# Redesigning a minibinder against a DUF6924 protein

The target was a DUF6924 domain-containing protein from Actinomycetota, possibly a single domain of the full protein.

Target sequence: MTPLPKPGDLTSLVVRTDFTDDMAWNALKAAIEASDSDSATYVNDPAYARVTVQELVDIADSNTSTYLFLADATTMTEDQRPLLAVDLFGEASRTFRLPPRWYGEISANLCIANLDFADYADATDESGNFRGFGED

Starting binder, 68 residues: MKINAVLLVKMLQSGEKPDDLSKEDVIKFLRRAAEVFGNPDNYPPDTQERRLEVEDEALELAKKLEEQ

Backbone model:
Amino acid sequence: MTPLPKPGDLTSLVVRTDFTDDMAWNALKAAIEASDSDSATYVNDPAYARVTVQELVDIADSNTSTYLFLADATTMTEDQRPLLAVDLFGEASRTFRLPPRWYGEISANLCIANLDFADYADATDESGNFRGFGED
Amino acid sequence: MKINAVLLVKMLQSGEKPDDLSKEDVIKFLRRAAEVFGNPDNYPPDTQERRLEVEDEALELAKKLEEQ
């Protein structure tokens, strides 16, 4: 299992795990960058193809990241391109979905520990998607 | 206590203040953020190391701006 890279300063990792559609990957990056151009360290490495959440949790003790975001098959195939946020530290293996328009704010709050992963995961809607803290 | 994390991260990444805010207001924001992140009562203990790193970065930028 390849160790995860260190994220760039004040960024979060966005790890691609589905390699069937390069145009979907490029569309995801464009969607993230439409709201915040410098918040992501993209990991576009086939070594992580189909990597599971549990496998990421298992290797996390060798890394500095306490959370990350996956661009998985759901991200690549659904129109809303929902990223999967994964907790690697507090409640390891906990997840929630988020649309790319929320990525920049969530990344900023998590990377400086202003909010915890659970603050977002507890606030998801009935579909498991983060839509805001109730002021949308 | 909520800090505008998007604003703070953008300033720490760039090393510069936004054009639409005064230097005085930015210095006050950075020093307030450092107070919040430096106070152990505001956060769980397991994030203390990361918070102290952020406090240090905010204070360094405030000092840089004060010296301009």

The site comprised a helical stretch of the target from Gly104 to Ile112, the following loop with Ala113 and Asn114, and nearby loops bearing Asp9, Leu10, Asp36, Asp38 and Phe89. All structures and binding effects here were computed, so experiments might show something different. Each candidate carried one substitution and was compared with the baseline, the best design up to that point.

## 1. I3R

Binder Ile3, in the opening loop, hydrogen-bonded through its backbone to target Asn114. Arginine was predicted to be severely damaging. The binder could no longer be placed reliably. Although the bond used the backbone, the side chain may have helped position the loop.

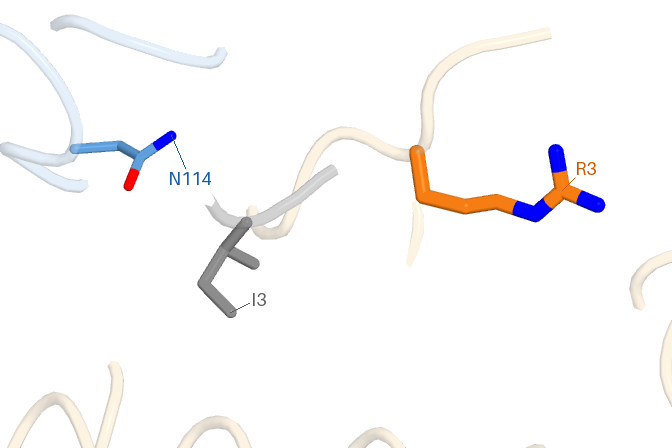
I3R overlaid on the baseline pose near target Asn114, with the old side chain gray, the new one orange and target residues blue. Dashes in these pictures mark polar contacts in a single prediction; the discussion ignores those that don't recur across predictions.

## 2. A5Q

Binder Ala5, in helix 1, sat against target Ala108, Asn109 and Ile112. With glutamine, the candidate was far less likely to bind, by the model. No dependable complex emerged, suggesting too little room for the longer side chain.

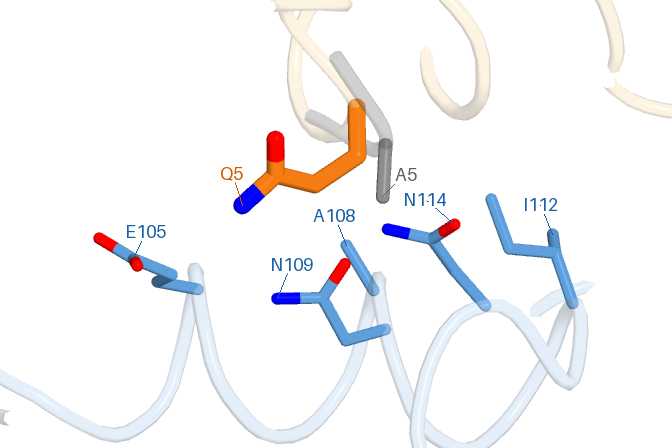
A5Q with target Glu105, Ala108, Asn109, Ile112 and Asn114.

## 3. I3Y

Tyrosine replaced binder Ile3, whose backbone bonded to target Asn114. The candidate was far inferior by the score, and its placement was uncertain. As with arginine, a larger, more polar group may have been a poor stand-in for compact, branched isoleucine.

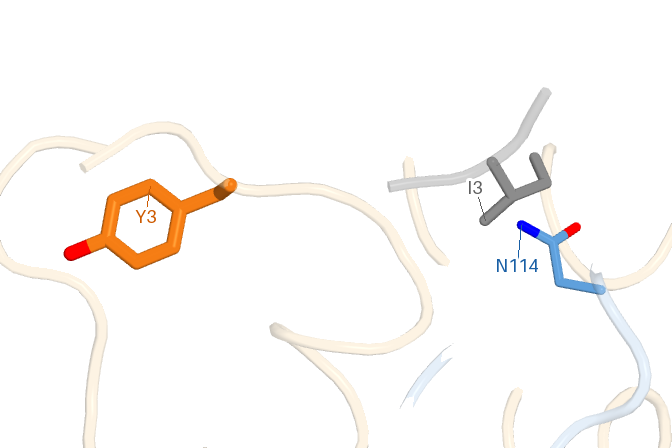
I3Y overlaid on the baseline pose near target Asn114.

## 4. P44S

Binder Pro44, in the loop before helix 3, only grazed target Asp116. Serine was predicted to be beneficial, and P44S entered the baseline. The contact remained marginal and did not explain the gain; removing proline's ring may have relaxed the loop.

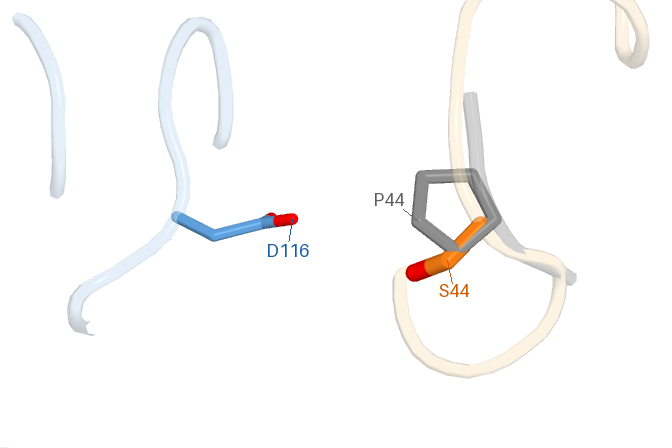
P44S beside target Asp116.

## 5. F37L

Binder Phe37, in helix 2, rested on target Ile112 and Asn114. Leucine made binding more likely, by the model, and F37L was carried forward. Leu37 touched only Asn114, and binder Val9 also lost contact with Ile112. Fewer contacts did not account for the improvement, though the smaller hydrophobe may have fitted more easily.

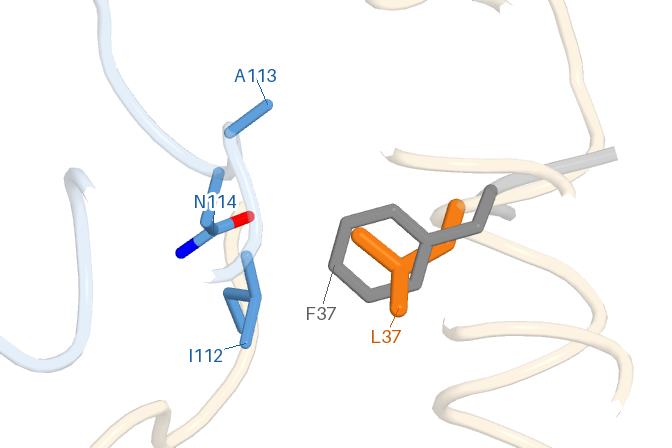
F37L with target Ile112, Ala113 and Asn114.

## 6. R51V

Binder Arg51, in helix 3, lay against target Ala113 and hydrogen-bonded to its backbone. Valine was predicted to be highly deleterious. It scarcely reached target Ile112 and Ala113, and among other rearrangements, binder Tyr43 lost its hydrogen bond and packing with target Asn114. Arginine's reach probably helped organize this patch.

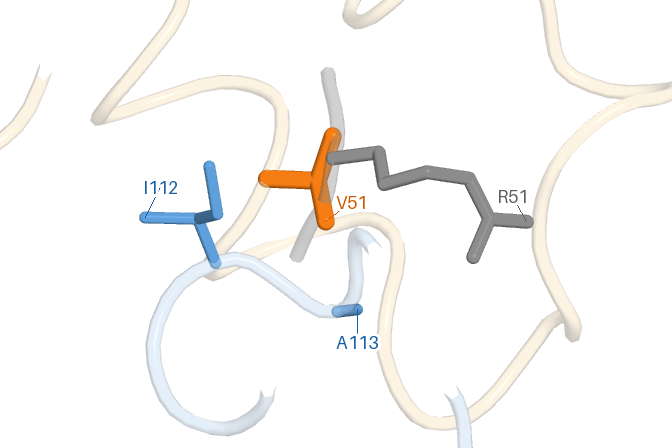
R51V with target Ile112 and Ala113.

## 7. R50E

Binder Arg50, in helix 3, hydrogen-bonded to the backbone of target Cys111 and touched Ala113. By the model, glutamate left the design far less likely to bind. There was no trustworthy docked structure, plausibly because a carboxylate cannot donate a hydrogen bond to a backbone carbonyl.

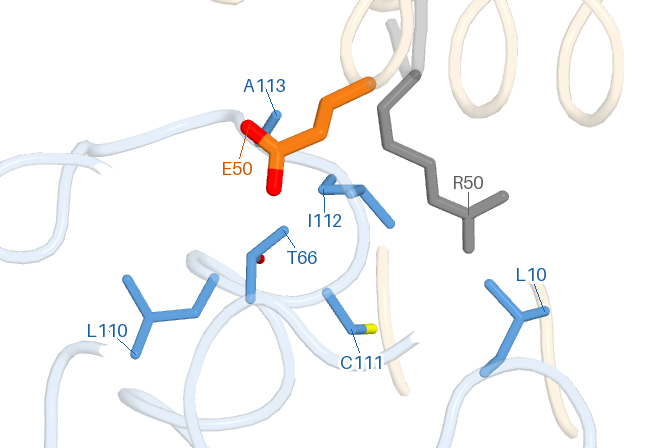
R50E overlaid on the baseline pose with target Leu10, Thr66, Leu110, Cys111, Ile112 and Ala113.

## 8. L12K

Binder Leu12, in helix 1, met target Leu10. The lysine candidate was far inferior by the score. Lys12 still touched Leu10, and binder Glu57 no longer sat near target Asp9, so the contacts offered no clear cause. A charged side chain was probably a poor partner for the target's leucine.

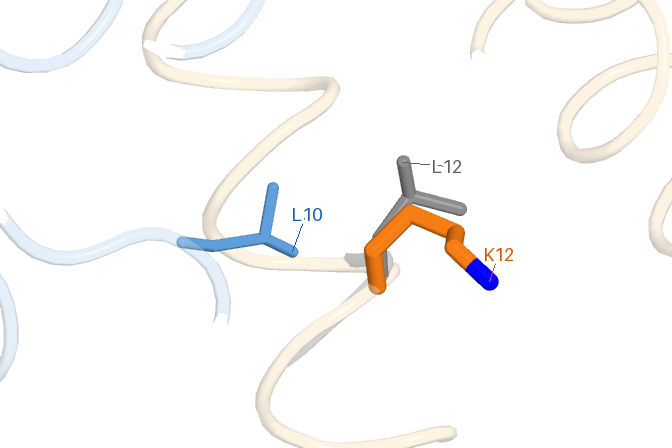
L12K beside target Leu10.

## 9. A5F

Phenylalanine replaced binder Ala5, which contacted target Ala108, Asn109 and Ile112. The substitution was predicted to be damaging. The ring lay on target Ile112 and Asn114 instead, and gains elsewhere, including a salt bridge from binder Lys10 to target Asp36, did not compensate. It apparently found another resting place at the cost of alanine's close fit.

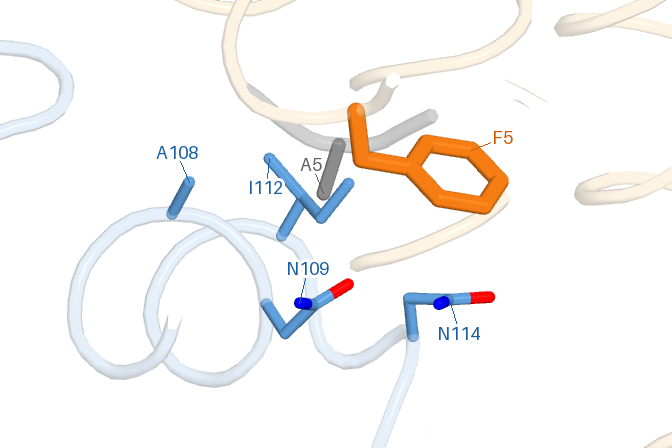
A5F with target Ala108, Asn109, Ile112 and Asn114.

## 10. K2L

Binder Lys2, in the opening loop, hydrogen-bonded to the backbone of target Asn114 and touched Leu115. Leucine was predicted to be strongly deleterious. The model found no convincing arrangement, perhaps because leucine's side chain has no hydrogen-bond donor.

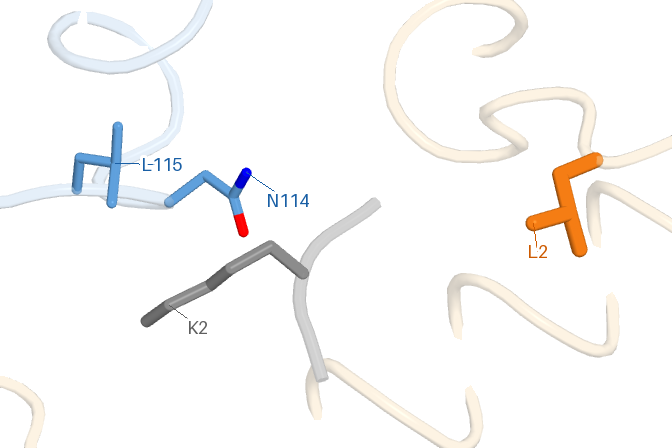
K2L overlaid on the baseline pose with target Asn114 and Leu115.

## 11. L52K

Binder Leu52, in helix 3, had no consistent contact with the target. Lysine here was far inferior by the score. It made no lasting contact either, but the binder shifted, losing hydrogen bonds from Tyr43 to target Asn114 and from Arg51 to target Ala113. Leucine may have supported the binder's own fold.

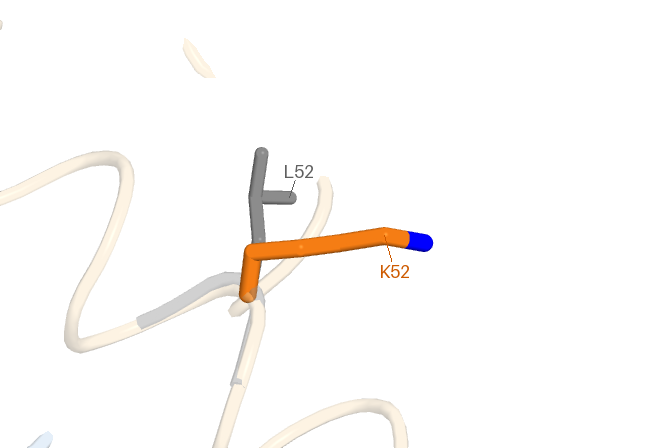
L52K, with the earlier binder overlaid on the new pose.

## 12. R51K

Lysine replaced binder Arg51, which touched target Ala113 and bonded to its backbone. Binding became far less likely, by the model. Lys51 kept the packing without the hydrogen bond, and binder Tyr43 again disengaged from target Asn114. Positive charge alone seemed unable to replace arginine's broad guanidinium group.

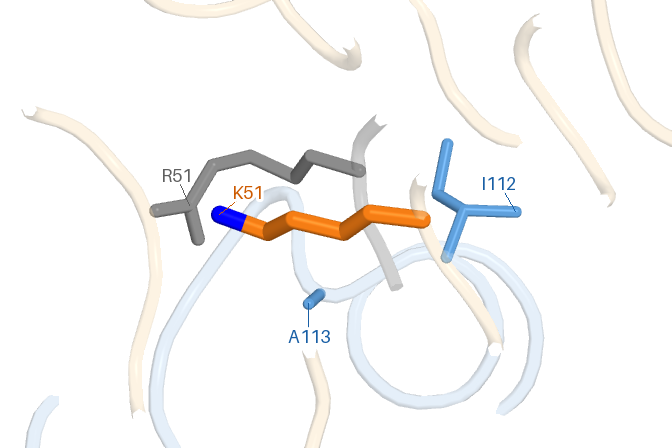
R51K with target Ile112 and Ala113.

## 13. A5H

Histidine took the place of binder Ala5 against target Ala108, Asn109 and Ile112. It was predicted to be severely damaging. The binding geometry was unresolved, consistent with a polar ring crowding the target helix.

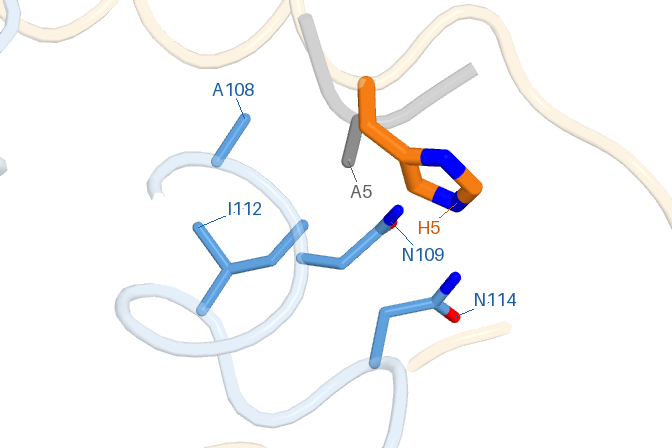
A5H with target Ala108, Asn109, Ile112 and Asn114.

## 14. A5L

Binder Ala5, facing the same three target residues, became leucine. By the score, the candidate was far inferior, and it lacked a reliable placement. Since polar and nonpolar replacements all fell short, size was the likeliest problem, though phenylalanine's milder penalty showed that the cost did not simply track volume.

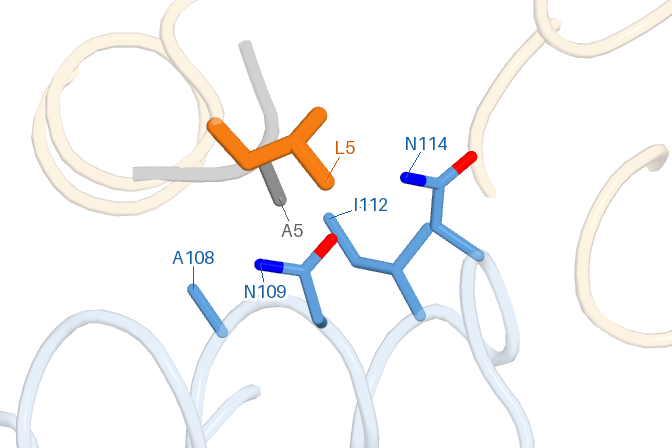
A5L with target Ala108, Asn109, Ile112 and Asn114.

## 15. E57R

Binder Glu57, in helix 3, lay near target Asp9, another acidic residue. Arginine was predicted to be advantageous, and E57R joined the baseline. Arg57 formed a salt bridge with Asp9, and binder Lys10 gained one with target Asp36. Turning repulsion into attraction probably outweighed the loss of binder Lys2's contact with target Leu115 and binder Arg51's hydrogen bond to target Ala113.

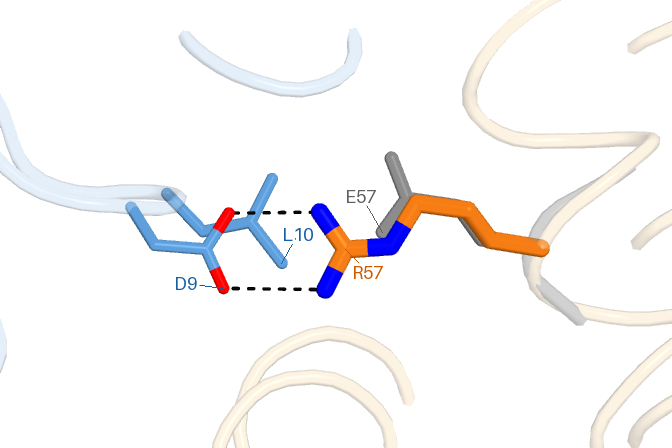
E57R with target Asp9 and Leu10.

## 16. Y43E

Binder Tyr43, in the loop before helix 3, leaned on target Asn114 and hydrogen-bonded to it. With glutamate, the design was less likely to bind, by the model. Glu43 made no persistent target contact, and binder Thr47 left target Ala113. The Lys2 and Arg51 contacts lost with E57R returned, but apparently could not make up for the missing ring.

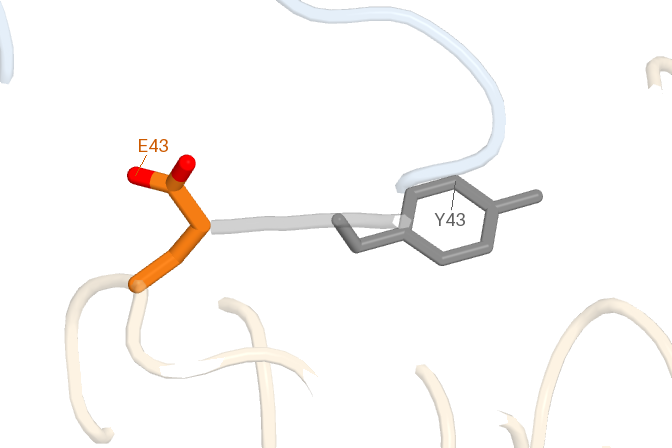
Y43E, with the earlier binder overlaid on the new pose.

## 17. D46E

Binder Asp46, in the same loop, touched target Phe89. Glutamate was predicted to be neutral and was not retained. It kept the contact, suggesting room for an extra methylene but no benefit from it.

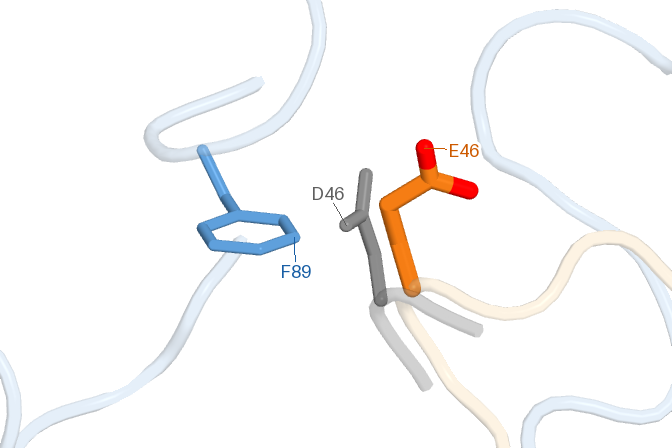
D46E beside target Phe89.

## The resulting design

The best design combined P44S, F37L and E57R. It was far superior to the starting binder by the score, and its interface was predicted with confidence.

Final sequence: MKINAVLLVKMLQSGEKPDDLSKEDVIKFLRRAAEVLGNPDNYSPDTQERRLEVEDRALELAKKLEEQ

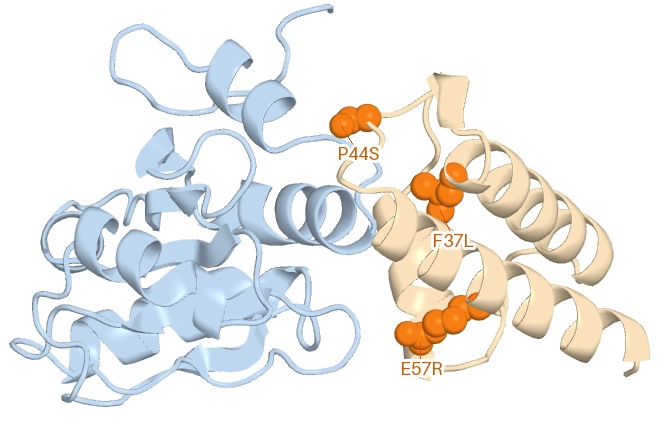
The final complex, with the target pale blue, the binder pale orange and the substituted side chains Leu37, Ser44 and Arg57 as orange spheres.

## What the target wanted from a binder

The predictions favored a binder that surrounded target Cys111 through Asn114 with hydrogen bonds and close packing. On the binder, that meant donor side chains at Lys2 and Arg50, arginine rather than lysine or valine at 51, tyrosine at 43 and isoleucine at 3. Binder helix 1 fared best with small Ala5 against the target helix and hydrophobic Leu12 against target Leu10. Binder Val6, Val9, Gln13, Thr47 and Val54 also lined the interface but were not varied.

At the acidic rim, the predictions favored positive charge, with binder Arg57 paired to target Asp9 and binder Lys10 to target Asp36. They also preferred leucine to phenylalanine at binder position 37 and serine to proline at 44, while accepting either acidic residue at 46. They argued against enlarging Ala5, removing the donors around the target loop, leaving an acid beside target Asp9, or putting lysine in place of binder Leu12 or Leu52, even though the latter made no consistent contact with the target.